# Changing a nanobody against a Lentibacillus DUF5082 protein

The target is a DUF5082 domain-containing protein from Lentibacillus.

Target sequence: MEMLYVIDDQISTLQSSIYSTNQQLIQKRDDLERLKTLFGQLEDYQEEFKVNQKYCCDPELSVHTWNGQLATQFHLFRIEEIQTSYQSISEYQLDGMIMQIADKIAEIKATIGDLQSDYAAKNANLSDLKAQRREEMAK

Starting nanobody, numbered sequentially: QVQLVESGGGLVQAGGSLRLSCAASGIDDDPLFMAWYRQDPGKQRALVARILSKGNTSYDDSVKGRFTISRDNAKNTVHLQMNSLKPEDTAVYYCNAGFWGSEPAYWGQGTQVTVSS

Modelled complex:
């Protein structure tokens, strides 16, 4: 009687812990998929930014809309400033963000591995406790 | 077991060229990124070039126009074509890679590049 109460309390506590661990796994797996999606989206944006850098100061647009020496110098200034800004965004800012996400992906994968091991160990312990309960009931 | 194995380093005269290669073995995943870093004695490793999973490339300003990173998708192999080499490019070059299914980023053992004037 006294031993069965202790075993049942341990089973109940462990079942609650297993449920909590599974909920954490569900959350972390969702976070991982969202980060993988974001990584790909930022890669796409980085490529689009590089492509648009080539067109940001289209000579055809400049030729059709601007005349004279002042317009030419303003156009050259804009090309240098805009292209330098596009390069900085694509090469430094977006690249930095992409690599931070790669680091976070690795971190979350490690956390998922730890939670999976914990989940497996707790389920093994629950099986042991249930076997102990069956033995106690047979007395 | 995952290994990154660099090759192609050596001694070259200024203005010359070298091609570095890094092959990943022991992994069955696509790369998230592959990169080359270089390290001067007593300094931290600095990025030289990186290629991402969709082929996007990034370069340090000091090597733009001279170095080209590329990747063999079928073999998880990354290359660094190094042209117009300068004495300042002398360093140990390290391969670095992360994969979709792996935990940490991996590093190679490094390969020495020496550019004589």
């Amino acid at each position: 009687m006294e031993m069965l109460y202790v075993i049942d309390d341990q089973i109940s506590t462990l079942q609650s812990s297993i449920y909590s661990t599974n909920q954490q796994l569900i959350q972390k797996r969702d976070d991982l998929e969202r980060l993988k999606t974001l990584f790909g989206q930022l890669e796409d944006y980085q490529e689009e930014f590089k492509v648009n850098q080539k067109y940001c100061c289209d000579p055809e647009l400049s030729v059709h809309t601007w005349n004279g020496q002042l317009a030419t110098q303003f156009h050259l200034f804009r090309i240098e400033e805009i292209q330098t800004s596009y390069q900085s965004i694509s090469e430094y800012q977006l690249d930095g963000m992409i690599m931070q996400i790669a680091d976070k992906i690795a971190e979350i994968k490690a956390t998922i591995g730890d939670l999976q091991s914990d989940y497996a160990a707790k389920n093994a312990n629950l099986s042991d406790l249930k076997a102990q309960r069956r033995e106690e009931m047979a007395k | 077991q995952v290994q990154l194995v660099e090759s192609g380093g050596g001694l070259v005269q200024a203005g010359g060229s070298l091609r570095l290669s890094c092959a990943a073995s022991g992994i069955d995943d696509d790369p998230l990124f592959m990169a080359w870093y270089r390290q001067d004695p007593g300094k931290q490793r600095a990025l030289v070039a990186r290629i991402l999973s969709k082929g996007n490339t990034s370069y340090d300003d000091s090597v733009k126009g001279r170095f080209t990173i590329s990747r063999d998708n079928a073999k998880n192999t990354v290359h660094l074509q190094m042209n117009s080499l300068k004495p300042e490019d002398t360093a140990v070059y390290y391969c670095n890679a992360g994969f979709w299914g792996s935990e940490p980023a991996y590093w190679g053992q490094g390969t020495q590049v020496t550019v004589s004037s």

However plausible they seem, all structures and binding effects here are computed, not measured.

## L52T/S102T

The binder's Leu52, in CDR2, rests on target Glu43 and Ile98, while its Ser102, in CDR3, makes a backbone hydrogen bond to target Lys109. In what direction, if any, would L52T/S102T move predicted binding?

Upward, by a lot, and this mutant becomes the parent sequence. The pose shifts: Thr52 meets target Phe39 and Met99, Thr102 meets target Arg29, Leu32 and Glu33, and binder Arg50 forms a salt bridge with target Asp103. Compact threonines may let the loops settle better against the helices, though neither change can be credited alone.

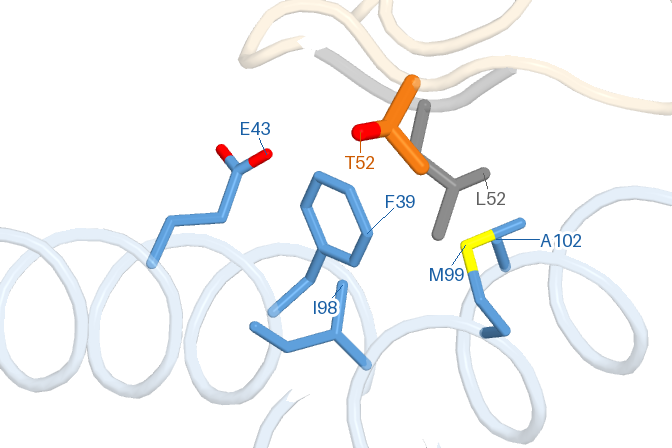
L52T near target Phe39, Glu43 and Met99, with the old binder laid onto the new pose, the old side chain gray, the new one orange and target residues blue. Each close-up shows one of several predicted models, with close polar atoms joined by dashes; the text counts only contacts that most of the models share.

## L32Y/F99A

The binder's Leu32, in CDR1, touches target Lys36, Phe39 and Ile105, and its Phe99, in CDR3, hydrogen-bonds through the backbone to target Lys109. Which direction does predicted affinity move with L32Y/F99A?

Sharply downward. No reliable complex emerges, so there are no new contacts to read. Tyrosine may crowd a site that fits leucine, or alanine may leave CDR3 poorly supported.

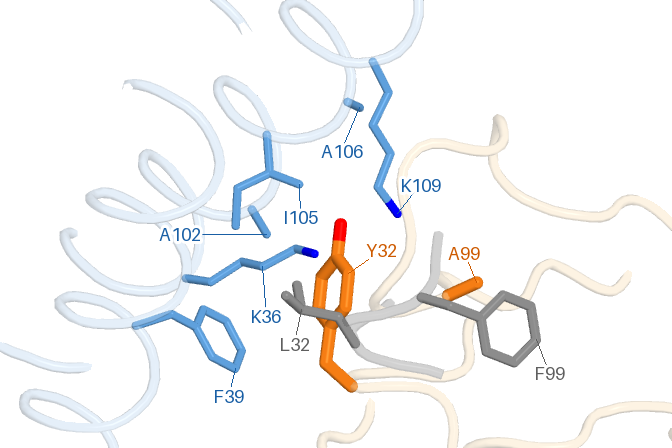
L32Y/F99A near target Lys36, Phe39, Ile105 and Lys109.

## S58W/T102E

The binder's Ser58, in CDR2, lies against target Met99, and its Thr102 against target Arg29, Leu32 and Glu33. For predicted binding, is S58W/T102E an upgrade or a downgrade?

A major downgrade, with the binder's placement uncertain. Tryptophan may be too bulky beside the methionine, and the new glutamate could be repelled by target Glu33.

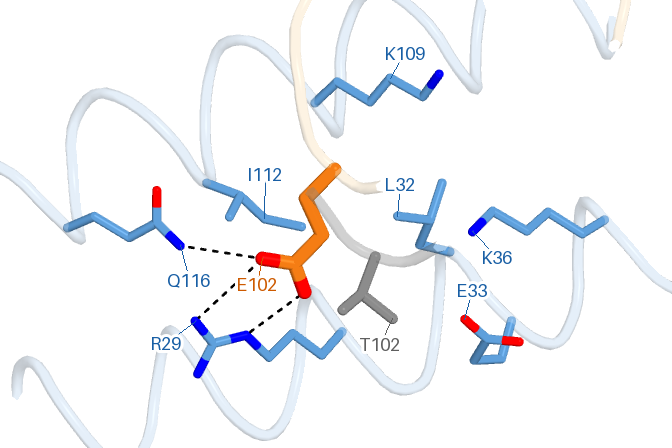
T102E near target Arg29, Leu32 and Glu33.

## G98P/P104M

In the binder's CDR3, Gly98 just grazes target Lys109, and Pro104 sits on target Ile112, Gly113 and Gln116. If I may ask, does G98P/P104M loosen the modelled hold?

Yes, greatly, and no trustworthy pose remains. Proline restricts the backbone far more than glycine does, so it may distort the base of the loop.

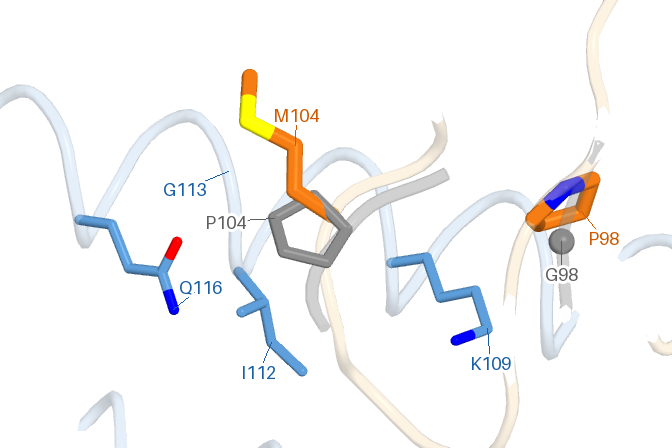
G98P/P104M laid onto the parent's pose, near target Lys109, Ile112 and Gln116.

## L32P/F33M/T52Y

Binder Leu32 touches target Lys36, Phe39 and Ile105, binder Phe33 touches target Ala106, and binder Thr52 touches target Phe39 and Met99. Does predicted binding survive L32P/F33M/T52Y intact?

No, it weakens severely, leaving no dependable arrangement. Proline could bend CDR1, methionine gives up a flat ring, and tyrosine may overfill the threonine's space.

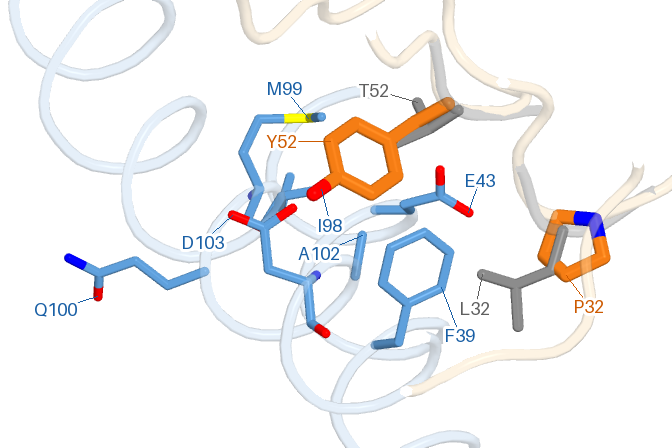
L32P and T52Y laid onto the parent's pose, near target Phe39, Glu43 and Met99.

## S53L/N56Y/S58I

In the binder's CDR2, Ser53 hydrogen-bonds to target Glu43 and Asn56 to target Gln46, while Asn56 and Ser58 both touch target Met99. Which way, if any, would S53L/N56Y/S58I move computed binding?

Far downward, with no convincing fit. Larger, greasier side chains probably disturb these close polar contacts, and leucine cannot supply serine's hydroxyl.

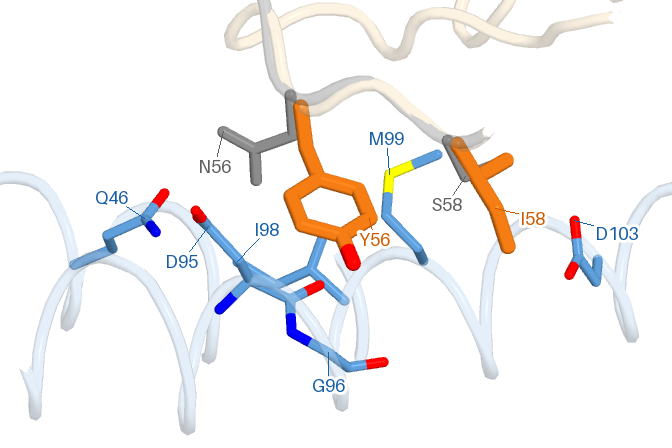
N56Y and S58I laid onto the parent's pose, near target Gln46, Asp95 and Met99.

## K54R/G98A/P104L

The binder's Lys54, in CDR2, leans on target Glu43. Its Gly98 brushes target Lys109, and its Pro104 covers target Ile112, Gly113 and Gln116. Where does predicted affinity go with K54R/G98A/P104L?

Upward, giving a new parent sequence. Arg54 adds a salt bridge to target Asp44, Ala98 sits more fully against target Lys109, and Leu104 keeps only target Ile112. Elsewhere, binder Phe33 gains target Ala102 and Ile105, while binder Leu32 loses that isoleucine. Closer packing and charge pairing may both help, but their shares are unknown.

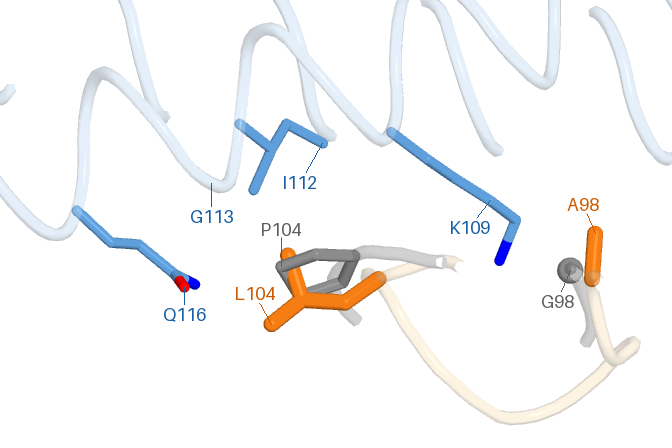
G98A and P104L near target Lys109, Ile112 and Gln116.

## R54E/N56K

Binder Arg54 touches target Glu43 and pairs with target Asp44, while binder Asn56 bonds to target Gln46 and touches target Met99. Is R54E/N56K a predicted upgrade or downgrade?

A steep downgrade, and the docking becomes unreliable. Glutamate would bring negative charge to an already acidic patch, and lysine may be too long to replace the asparagine.

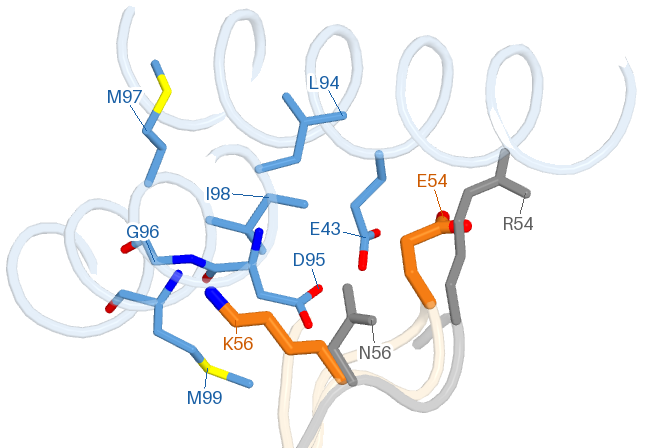
R54E/N56K laid onto the parent's pose, near target Glu43, Asp95 and Met99.

## L32F/S53G/E103Y

Binder Leu32 contacts target Lys36 and Phe39, and binder Ser53 bonds to target Glu43. In CDR3, Glu103 forms a salt bridge with target Arg29, touches target Ile112 and hydrogen-bonds to target Gln116. Might L32F/S53G/E103Y reduce the predicted hold?

Yes, drastically, and no credible pose is found. The mutant gives up a hydroxyl and a paired charge, and another ring at binder position 32 may mean crowding.

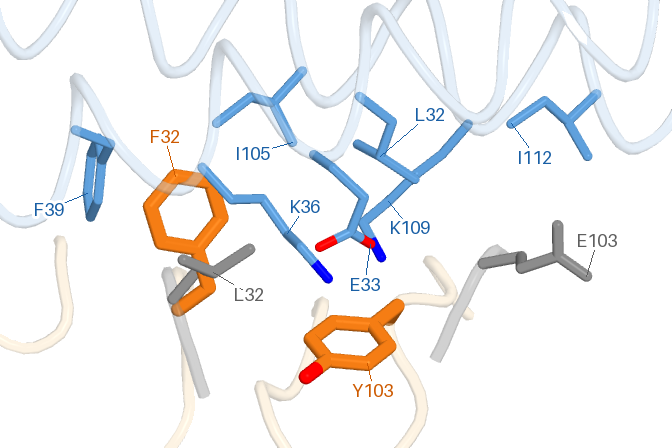
L32F and E103Y laid onto the parent's pose, near target Lys36, Phe39 and Ile112.

## R50K/R54W/L104E

The binder's Arg50, in CDR2, touches target Met99 and Ala102 and pairs with target Asp103. Its Arg54 meets target Glu43 and Asp44, and its Leu104 meets target Ile112. Does modelled binding come through R50K/R54W/L104E intact?

No, it falls a long way, and the binding position is unresolved. Lysine may not reproduce arginine's broad pairing, tryptophan adds bulk, and glutamate seems a poor neighbour for isoleucine.

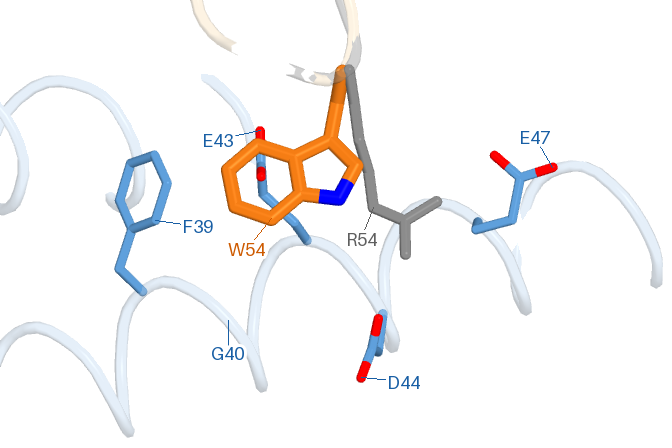
R54W laid onto the parent's pose, near target Glu43, Asp44 and Glu47.

## E103W/A105D

Binder Glu103 engages target Arg29, Ile112 and Gln116, and binder Ala105, also in CDR3, touches target Lys109. In what direction, if any, would E103W/A105D shift predicted binding?

Steeply downward. Trp103 touches target Arg29, Leu32 and Ile112 and hydrogen-bonds to target Glu33 and Lys109, but the salt bridge and the bond to target Gln116 are gone. Asp105 touches target Lys109 without forming a salt bridge, and binder Phe99 loses its backbone bond to that lysine. The new contacts apparently cannot repay these losses.

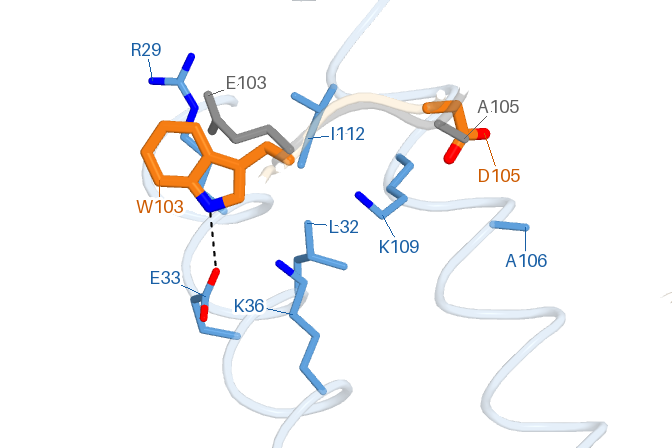
E103W/A105D near target Arg29, Glu33, Lys109 and Ile112.

## R54M/S58G

Binder Arg54 lies on target Glu43 and pairs with target Asp44, and binder Ser58 touches target Met99. Which direction does computed affinity take with R54M/S58G?

It stays about where it was, and the parent sequence is kept. Met54 lies along target Glu43 and Glu47, with a backbone bond to the former, while Gly58 only skims target Met99. The salt bridge to target Asp44 therefore looks dispensable.

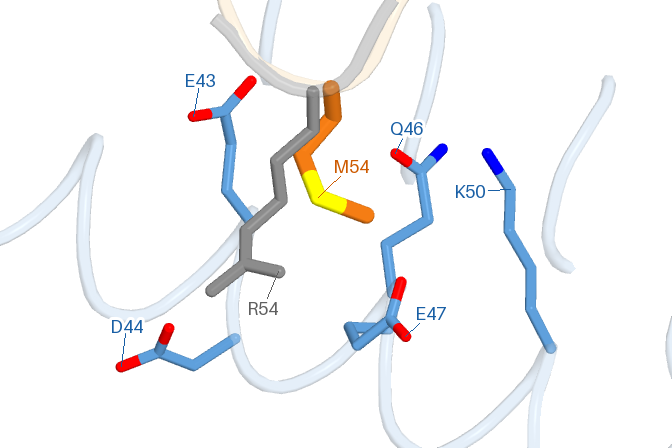
R54M near target Glu43, Asp44 and Glu47.

## F33I/W100Y

The binder's Phe33 covers target Ala102, Ile105 and Ala106. Its Trp100, in CDR3, rests on target Lys36 and Phe39, with a backbone bond to the lysine. Is F33I/W100Y an upgrade or a downgrade in predicted binding?

A large downgrade, without a well-defined complex. Both side chains shrink, probably leaving nonpolar target surface less well covered.

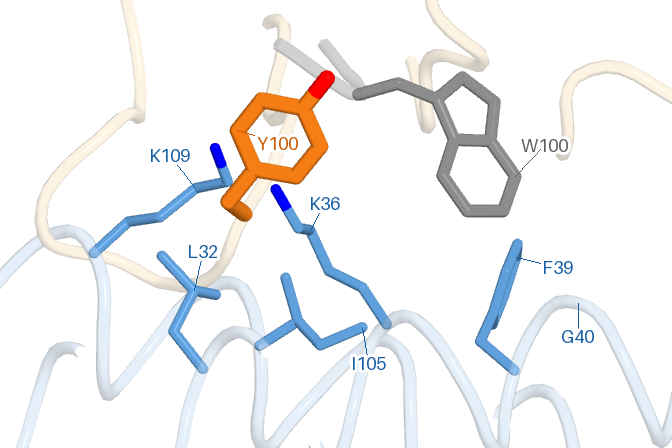
W100Y laid onto the parent's pose, near target Lys36, Phe39 and Ile105.

## L32I/A105L

Binder Leu32 touches target Lys36 and Phe39, and binder Ala105 touches target Lys109. Would L32I/A105L loosen the modelled hold?

No, the hold becomes firmer, and this mutant is the new parent sequence. Ile32 adds target Ile105 to its contacts, and Leu105 spans target Ala106, Lys109 and Ala110, although binder Leu104 leaves target Ile112. Together, the aliphatic side chains probably fill the helical surface better.

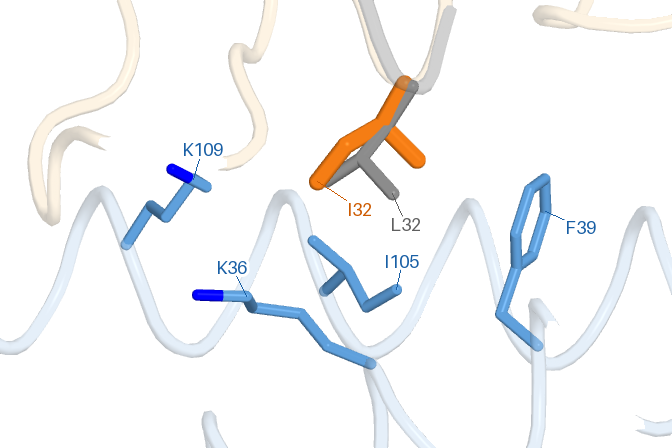
L32I near target Lys36, Phe39 and Ile105.

## N56T/E103D

Binder Asn56 bonds to target Gln46, while binder Glu103 pairs with target Arg29, touches target Ile112 and bonds to target Gln116. Does predicted binding survive N56T/E103D?

Yes, essentially intact, and the parent sequence stays. Both hydrogen bonds go, but Thr56 meets target Asp95 and Met99, and Asp103 keeps the salt bridge and the isoleucine contact. Charge may matter more than length at binder position 103.

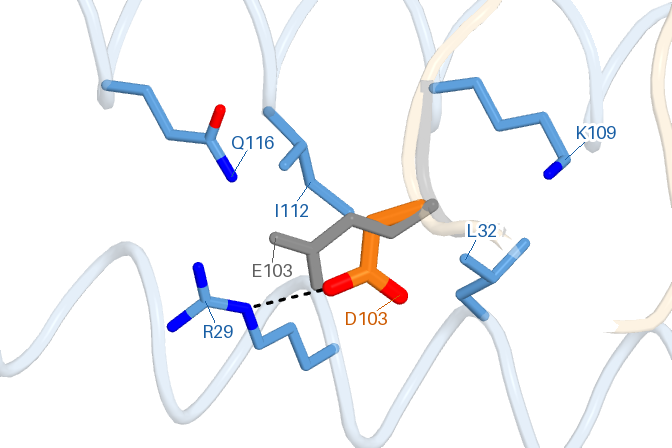
E103D near target Arg29, Ile112 and Gln116.

## R54G/N56T

Binder Arg54 contacts target Glu43 and Asp44, and binder Asn56 bonds to target Gln46. Which way, if any, would R54G/N56T move predicted binding?

Neither way appreciably, so the parent sequence stands. Gly54 makes a backbone bond to target Glu43, while Thr56 bonds to target Gln46 and touches target Asp95 and Met99. These contacts may offset the lost salt bridge.

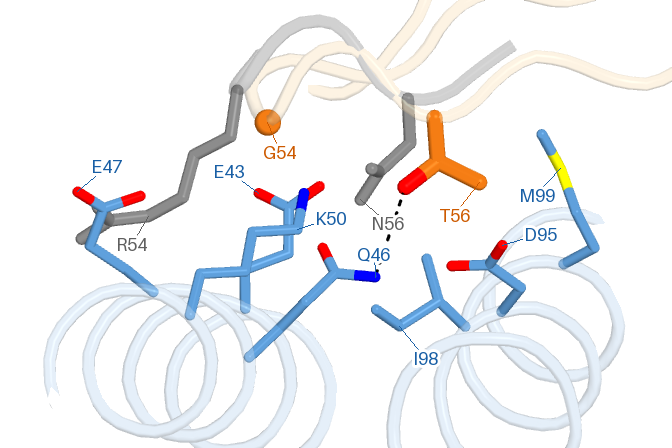
R54G/N56T near target Glu43, Gln46, Asp95 and Met99.

## What this target wants from a binder

The best design carries L32I/L52T/K54R/G98A/S102T/P104L/A105L. It has a confidently modelled interface and is predicted to bind far better than the starting nanobody.

Final sequence: QVQLVESGGGLVQAGGSLRLSCAASGIDDDPIFMAWYRQDPGKQRALVARITSRGNTSYDDSVKGRFTISRDNAKNTVHLQMNSLKPEDTAVYYCNAAFWGTELLYWGQGTQVTVSS

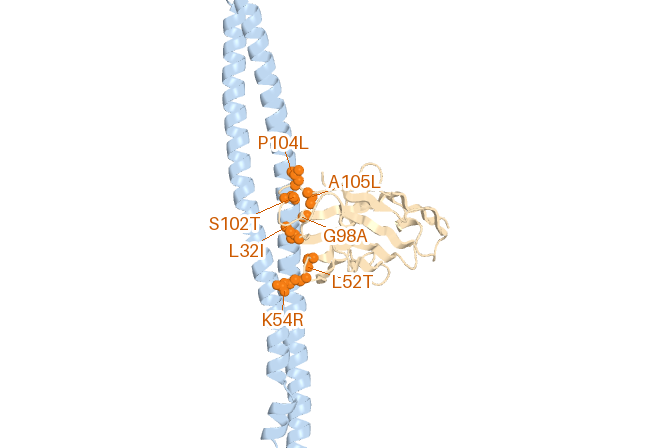
The final complex, with the target pale blue, the binder pale orange and side chains that differ from the start as orange spheres.

The predictions favor nonpolar cover across the target's helices. Binder Ile32 and Trp100 meet target Lys36 and Phe39, binder Phe33 covers target Ala102, Ile105 and Ala106, and binder Ala98 and Leu105 lie against target Lys109. That lysine also takes backbone bonds from binder Phe99 and Thr102.

Around this core, they favor arginine at binder position 50 for target Asp103, and an acid at binder position 103 for target Arg29. Small polar side chains suit binder positions 52, 53 and 56, facing target Glu43 and Gln46. Binder position 58 does well with serine or glycine, while 54 accepts arginine, methionine or glycine.

The predictions disfavor rings at binder positions 32 and 103, bulky additions across CDR2, proline at 32 or 98, new acids at 54, 102, 104 or 105, and shrinking the aromatics at 33, 99 and 100. Every mutant combines changes, so each single-position preference remains an inference.